Interviewer: The target is a BadM/Rrf2 family transcriptional regulator from Dictyoglomus.

Target sequence: MKLPTRSRYGLRALIYIAKNQKEENPVSVRKIAEAEEIPLRYLERIMRILSQKGYVRAEVGAEGGYYLSMLPENIKILDVVEALEGRINLVDCLHGIKCKRMAYCPTRPLWMEMTKSLKETLAKYTLADFLREEEKIK

Starting minibinder: GKDEELDKFEKELKKIIKNNKKLRKDAKFLYRYAKRAKKDKKDKKKMIKELKVNLKFLKKMIKKDKQ

Backbone model:
């Protein structure tokens, strides 16, 4: 079982932008991709989603790039993950998709409980929490 | 107009930057965002809406510090 790649890359990108955006200079996508070891084309797709969802704003031009459009304290990790991955559900029947076995599925309560626990854990964190943790690593 | 509203945001944010060390970074972020909004031709109204939300959140954090 692996963590979702889009979420890992998206969160790394947001942390990098928050640390490296300067007063008048947005952060270039190329710098993010190089520093965070993310394939550039994949990162561009991630940044479009984050921009559409209101987490970052693109600035065009020769010095183009991205800057945050929310305070890091207002960027909830659960919301970012769901923006990139869609609503978190461990099985299809939790997405509202009708399951043929719903009436007699003995494992569905377990998946509901695990899904709830995962969401509750993610809901505890904002981007600001990760910025404070990175400052401790000196 | 919209630029006058942005000027009011900048003034309020400067006061927070001067007076609140804990929130200074957040206030500087919003101050820079307001300056970008003044230059923006396409999305200025949306950026002002975002500033209002973020400033309300910042003011809530100031109130919690007093308690």
């Amino acid at each position: 079982m692996k963590l979702p790649t889009r979420s890992r890359y998206g969160l790394r990108a947001l942390i990098y932008i928050a640390k490296n955006q300067k007063e008048e200079n947005p952060v270039s996508v190329r710098k993010i991709a190089e520093a965070e070891e993310i394939p550039l084309r994949y990162l561009e797709r991630i940044m479009r989603i984050l921009s559409q969802k209101g987490y970052v704003r693109a600035e065009v031009g020769a010095e183009g790039g991205y800057y945050l459009s929310m305070l890091p304290e207002n960027i909830k990790i659960l919301d970012v993950v769901e923006a990139l991955e869609g609503r978190i559900n461990l099985v299809d029947c939790l997405h509202g998709i009708k399951c043929k076995r719903m009436a007699y599925c003995p494992t569905r309560p377990l998946w509901m409980e695990m899904t709830k626990s995962l969401k509750e854990t993610l809901a505890k964190y904002t981007l600001a929490d990760f910025l404070r943790e990175e400052e401790k690593i000196k | 107009g919209k630029d006058e509203e942005l000027d009011k945001f900048e003034k309020e944010l400067k006061k927070i930057i001067k007076n609140n060390k804990k929130l200074r970074k957040d206030a500087k972020f919003l101050y820079r965002y307001a300056k970008r909004a003044k230059k923006d031709k396409k999305d200025k109204k949306k950026m002002i809406k975002e500033l209002k939300v973020n400033l309300k959140f910042l003011k809530k954090m100031i109130k919690k510090d007093k308690q």

Designer: Every structure and binding effect we discuss is a computational prediction, not a measurement.

Interviewer: True or false: D26F, in the binder's second helix, weakens predicted binding.

Designer: True, it is predicted to be weaker. A small acid gives way to an aromatic ring, but neither design docks reliably, so no contact explains the loss. The starting design remains the baseline, our best so far.

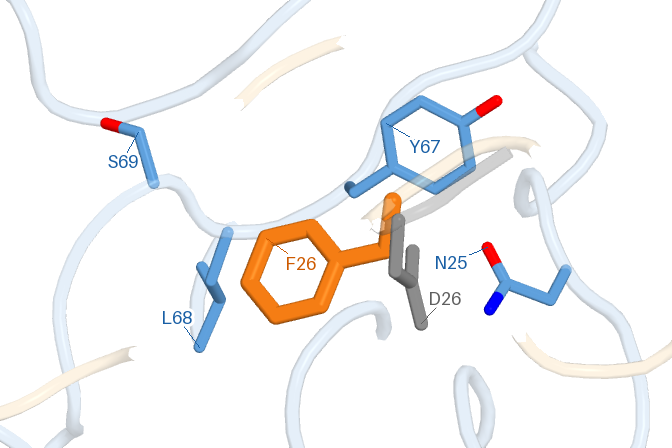
D26F by target N25, Y67, L68 and S69, with the old binder overlaid on the new pose, the old side chain gray, the new one orange and target residues blue. Here and below, any dashes link polar atoms that lie close in one sampled model; only those that persist from model to model count as bonds in the text.

Interviewer: After D26H+F29Y+R36N+K46W, does binding go down?

Designer: Yes, the prediction goes down. Helix 2 loses two charges and gains a hydroxyl on its ring at 29, while helix 3 trades lysine for bulky tryptophan. I can't single out a culprit.

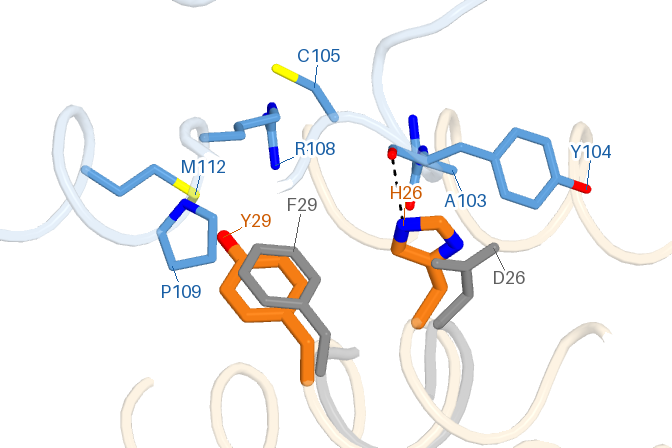
F29Y and D26H by target Y104, C105, R108 and P109, with the old binder overlaid on the new pose.

Interviewer: Rate F29K+L30K+M47E+F57H: helps, hurts, or neutral?

Designer: Predicted to hurt. Four hydrophobic side chains in helices 2 and 3 become charged or polar. That may remove surface useful for folding or binding, though there is no dependable complex to check.

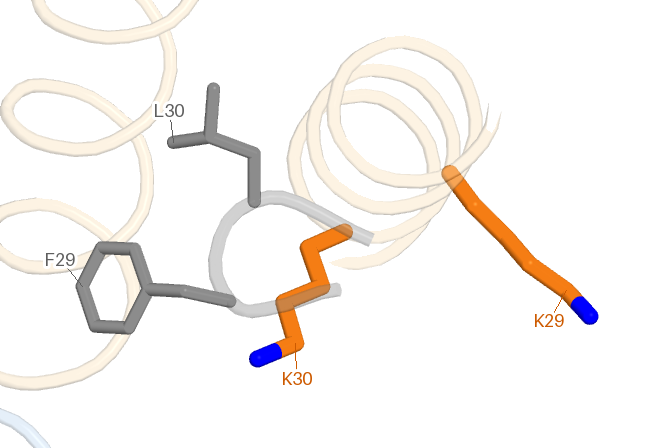
F29K and L30K, with the old binder overlaid on the new pose and no target residue near enough to draw.

Interviewer: Is binding lower or higher after Y33A?

Designer: Neither; the prediction is essentially the same. Helix 2 loses a large ring, but with both placements uncertain, this says little about what tyrosine could do in a formed interface. The baseline keeps Y33.

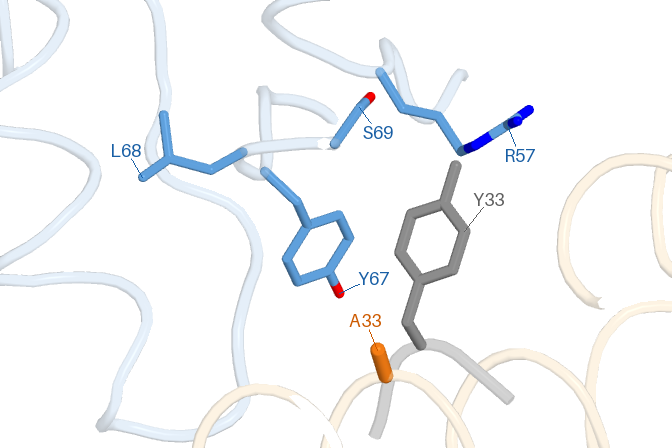
Y33A by target R57, Y67, L68 and S69.

Interviewer: True or false: F29Y+L30F+R36L+K46D makes a weaker binder.

Designer: True, as modelled. Helix 2 becomes more aromatic and loses an arginine, and a charge reverses in helix 3. The binding mode stays unresolved, and so does the cause.

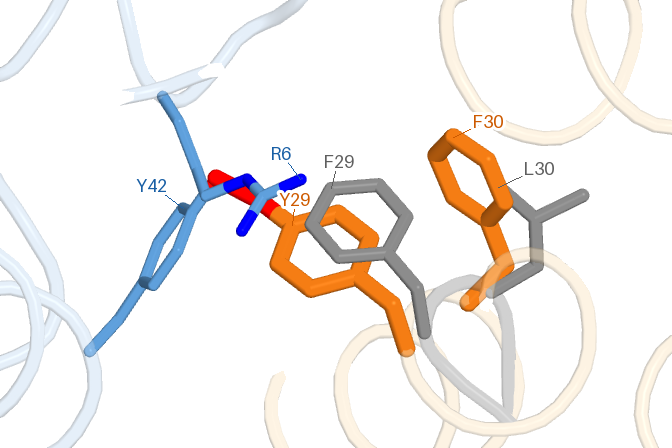
F29Y and L30F by target R6 and Y42, with the old binder overlaid on the new pose.

Interviewer: Does binding drop with D26T+F29H+R32L+N54I?

Designer: Yes, it is expected to drop. Helix 2 sheds two charges and takes a more polar ring, while position 54 in helix 3 loses an amide capable of hydrogen bonding. No trustworthy contacts tell me which matters.

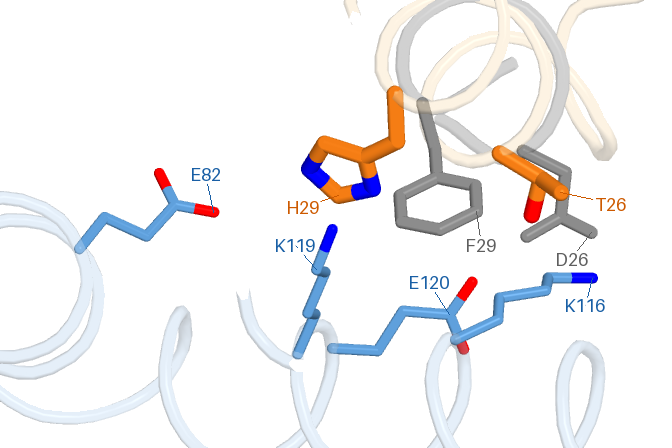
F29H and D26T by target E82, K116, K119 and E120, with the old binder overlaid on the new pose.

Interviewer: How does R36Y rate: helpful, harmful, or neutral?

Designer: Harmful, by prediction. This lone mutation suggests that flexible, positive arginine suits this spot in helix 2 better than a rigid ring, although I can't identify a target partner for either here.

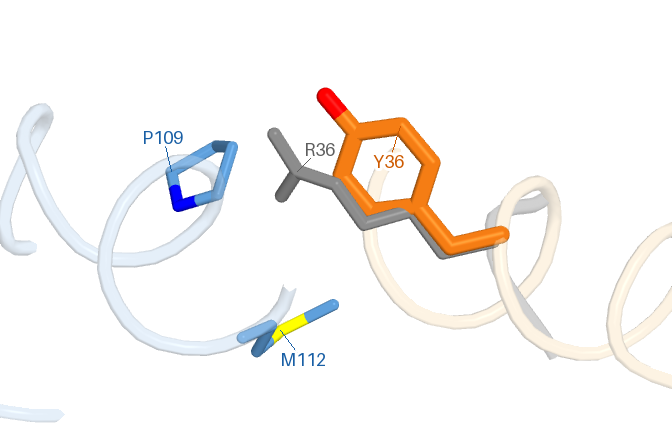
R36Y by target P109 and M112, with the old binder overlaid on the new pose.

Interviewer: Lower or higher binding after M47W?

Designer: Predicted binding is lower. Tryptophan may be harder to accommodate on helix 3 than pliable methionine, but without a settled pose that is only inference.

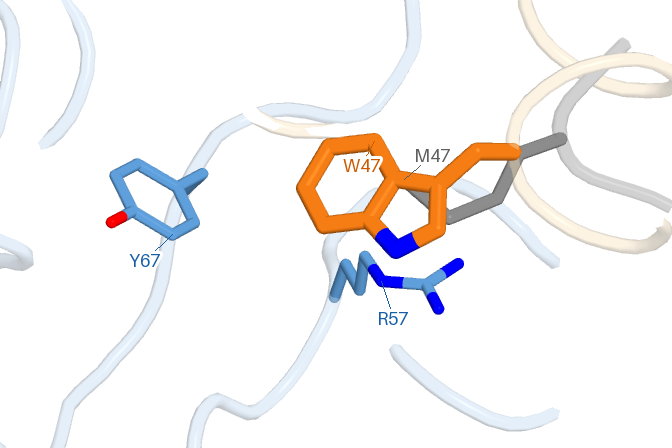
M47W by target R57 and Y67.

Interviewer: True or false: F29E+Y33R+D43P+E50L weakens binding.

Designer: True, computed binding weakens. Two rings in helix 2 become charged residues, proline restricts the following loop, and helix 3 loses an acid. The docking is too uncertain to explain the result.

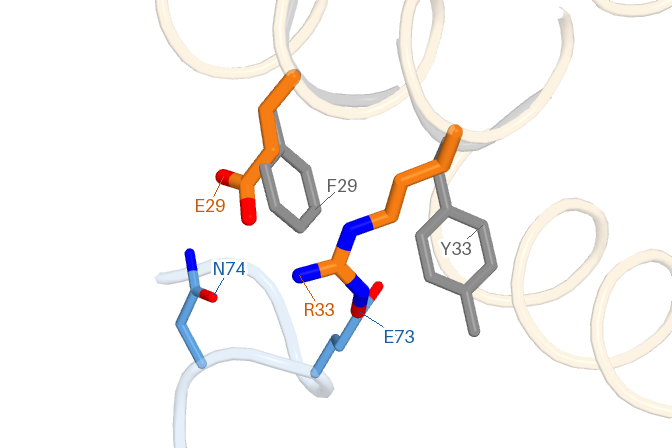
F29E and Y33R by target E73 and N74, with the old binder overlaid on the new pose.

Interviewer: With D26M+F29L+R32H+R36A, does binding fall?

Designer: Yes, it is predicted to fall. Helix 2 gives up an acid, a ring and two arginines, and this less charged surface still finds no definite place on the target.

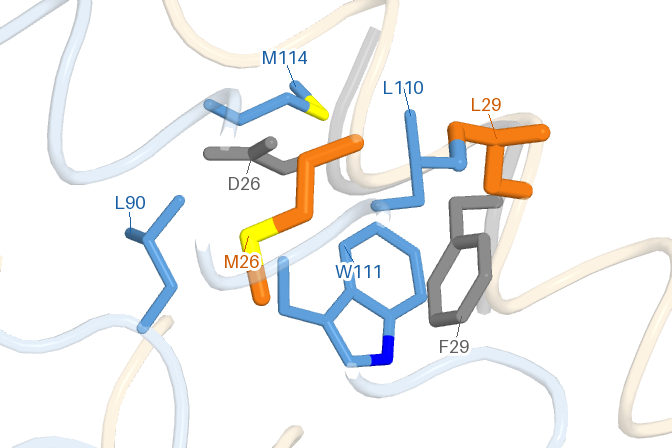
F29L and D26M by target L90, L110, W111 and M114, with the old binder overlaid on the new pose.

Interviewer: Does D26K+R32K+R36K+M47W help, hurt, or do neither?

Designer: It hurts predicted binding. Three lysines enter helix 2 alongside the helix 3 tryptophan that is unfavorable alone. That tryptophan may contribute, but no reliable structure confirms it. The baseline is still the starting design.

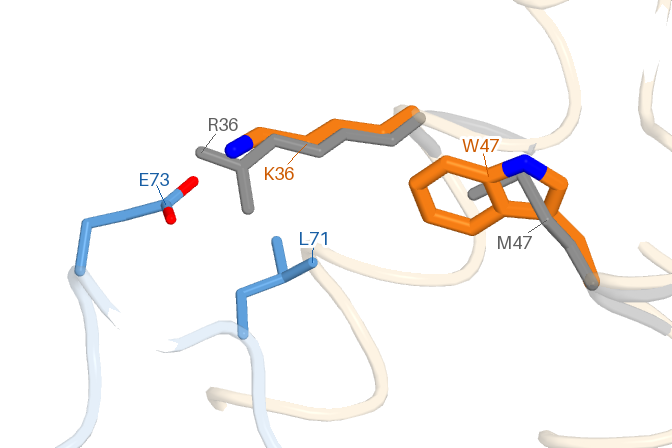
R36K and M47W by target L71 and E73, with the old binder overlaid on the new pose.

Interviewer: Is binding lower or higher after D26Q?

Designer: Far higher, in the prediction, and this becomes the baseline. The binder now takes a well-defined pose, with its Q26 lying against target L71 and E73 and hydrogen bonding to E73.

Aspartate would plausibly repel that glutamate, whereas glutamine is neutral, reaches farther and can donate a hydrogen bond. Removing the charge seems insufficient, since phenylalanine does that too. Histidine, threonine, methionine and lysine appear here only alongside other mutations, so their own effects are unknown.

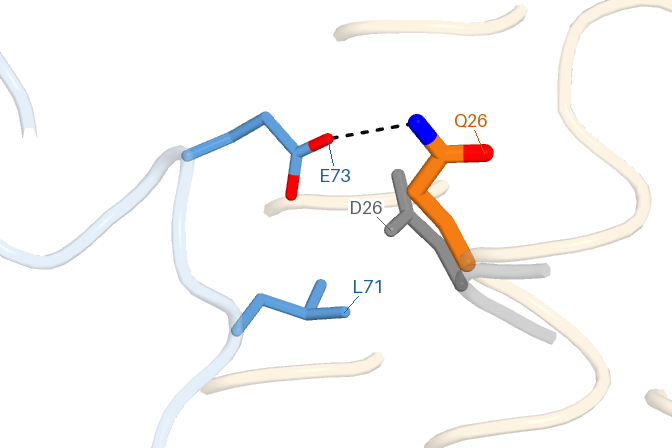
D26Q by target L71 and E73.

Interviewer: True or false: K25E+Q26S+L30V+R36G, all in helix 2, weakens binding.

Designer: True, it is predicted to be far weaker, and the defined pose is lost. In the baseline, binder K25 has no lasting partner, but Q26 and L30 both rest on target L71. Binder R36 lies against target E24 and Y67, hydrogen bonds to the E24 backbone and forms a salt bridge with E59.

Shortening all three contacting side chains probably puts those partners out of reach, and glycine may loosen the helix. Their shares can't be separated. The baseline stays.

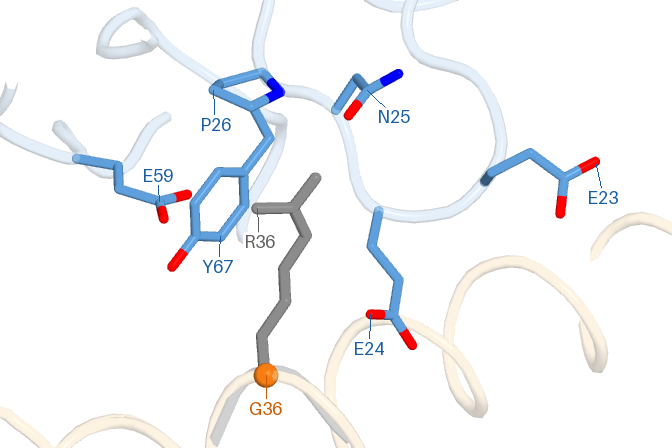
R36G by target E23, E24, E59 and Y67, with the variant overlaid on the earlier design's pose.

Interviewer: After R32D+Y33F+D43G+E50L, does binding go down?

Designer: No, the prediction stays about level, and the baseline is kept. Binder position 32 still touches target E23. Binder F33 retains the packing against target Y67 and S69 but loses tyrosine's hydrogen bond to R57.

The binder's loop residue D43 and helix 3 residue E50 both give up salt bridges to target R57, and their replacements only graze the target. However, binder D40 picks up a bridge to R57, which may compensate.

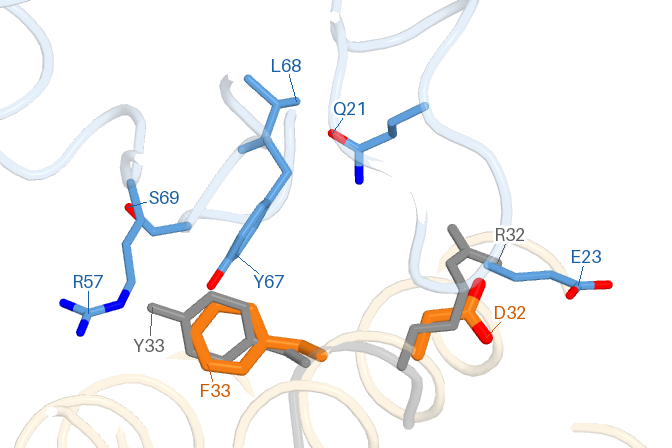
Y33F and R32D by target E23, R57, Y67 and S69.

Interviewer: Rate G1N+R32D+K46E+F57S: helps, hurts, or neutral?

Designer: Predicted to help, and all four enter the baseline. In helix 3, K46E removes a positive charge near target R57. The glutamate makes only glancing contact, so any benefit may be relief from repulsion. The earlier K46W and K46D come in losing combinations without a clear pose, so they don't test that idea.

F57S exchanges packing against target E73 and N74 for a hydrogen bond to N74, and binder F29 gains contact with target P72. Binder position 32 stays against target E23, while position 1 has no persistent contact before or after. No single mutation can take the credit.

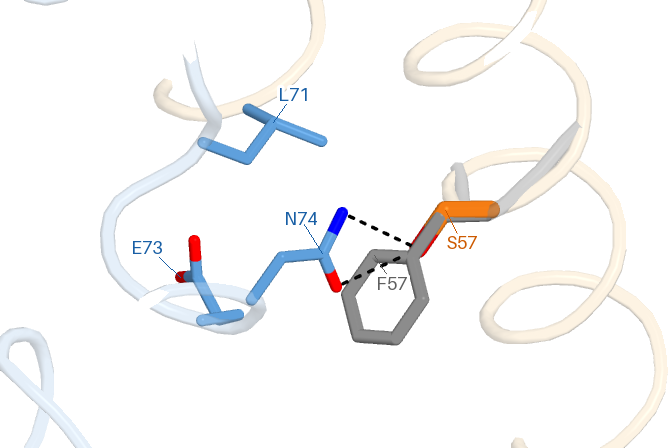
F57S by target L71, E73 and N74.

Interviewer: Is binding lower or higher with Y31K+A34V+K39R+K56D?

Designer: Higher, as computed, and these are carried forward too. In helix 2, K39 has no steady partner, whereas R39 forms a salt bridge with target E23 and hydrogen bonds to its backbone. Arginine's broad, multi-donor tip suits that double role.

That is the visible gain, but it isn't isolated. Binder positions 31 and 34 in helix 2 and 56 in helix 3 hold no target contact in either design, yet could affect the fold or overall charge.

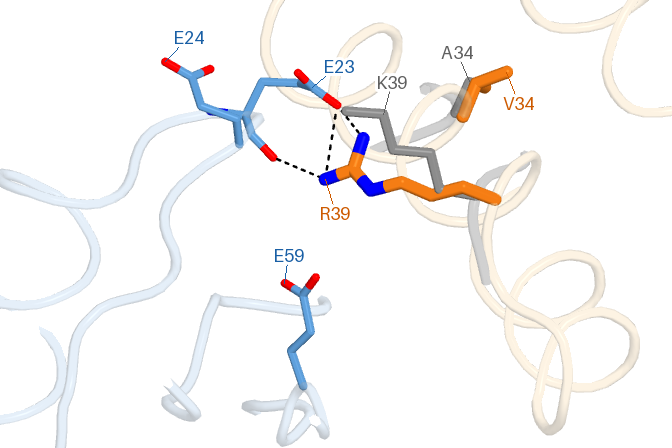
K39R and A34V by target E23, E24 and E59.

Interviewer: True or false: E50Y makes a weaker binder.

Designer: True, far weaker in the prediction, so the baseline keeps E50. That helix 3 glutamate forms a salt bridge with target R57, and with tyrosine the binder no longer docks convincingly.

Losing the bridge may not be the whole story, since E50L is tolerated in the combination where binder D40 engages R57. Perhaps that compensation is missing here, or the larger ring doesn't fit.

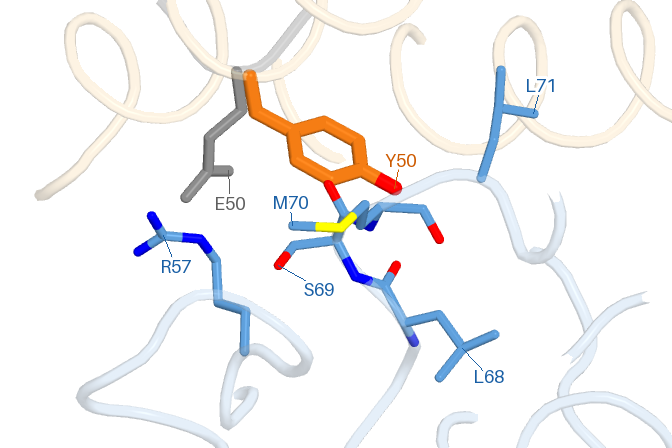
E50Y by target R57, S69, M70 and L71, with the variant overlaid on the earlier design's pose.

Interviewer: Which design is best overall?

Designer: The one carrying G1N+D26Q+Y31K+R32D+A34V+K39R+K46E+K56D+F57S. It is predicted to bind far better than the start, with a confidently modelled interface.

Final sequence: NKDEELDKFEKELKKIIKNNKKLRKQAKFLKDYVKRAKRDKKDKKEMIKELKVNLDSLKKMIKKDKQ

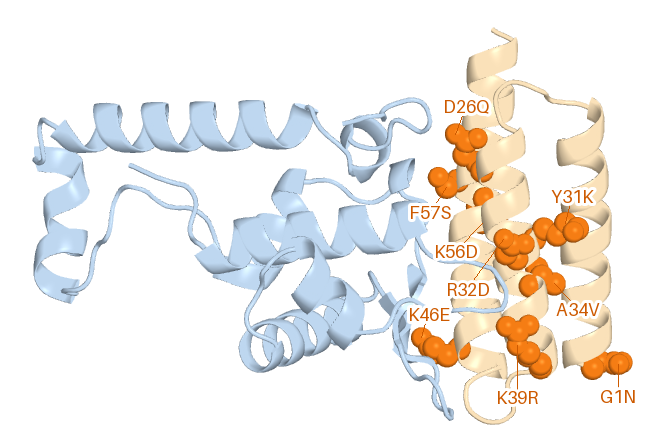
The whole final complex, with the target pale blue, the binder pale orange and side chains that differ from the start as orange spheres.

Interviewer: What does this target want from a binder?

Designer: The predictions favor hydrophobic packing from helices 2 and 3, supported by well-matched polar groups. The clearest preference is glutamine at binder position 26, against target L71 and E73. For packing, binder F29 covers target L68 and M70 through P72, L30 meets L71, and an aromatic ring at 33 meets Y67 and S69. Flexible methionines at binder positions 47 and 61 rest on target Y67 and E73, respectively.

They also favor binder arginines at 36 and 39 for the target loop around E23, and binder acids at 43 and 50 for target R57. Binder N54 hydrogen bonds to the target backbone at S69 and L71, and binder S57 to target N74. Many of these preferences rest on modelled contacts or grouped mutations.

The predictions argue against aspartate or phenylalanine at binder position 26, tyrosine at 36 or 50, tryptophan at 47, and shortening 26, 30 and 36 together. More tentatively, they favor keeping positive charge away from target R57.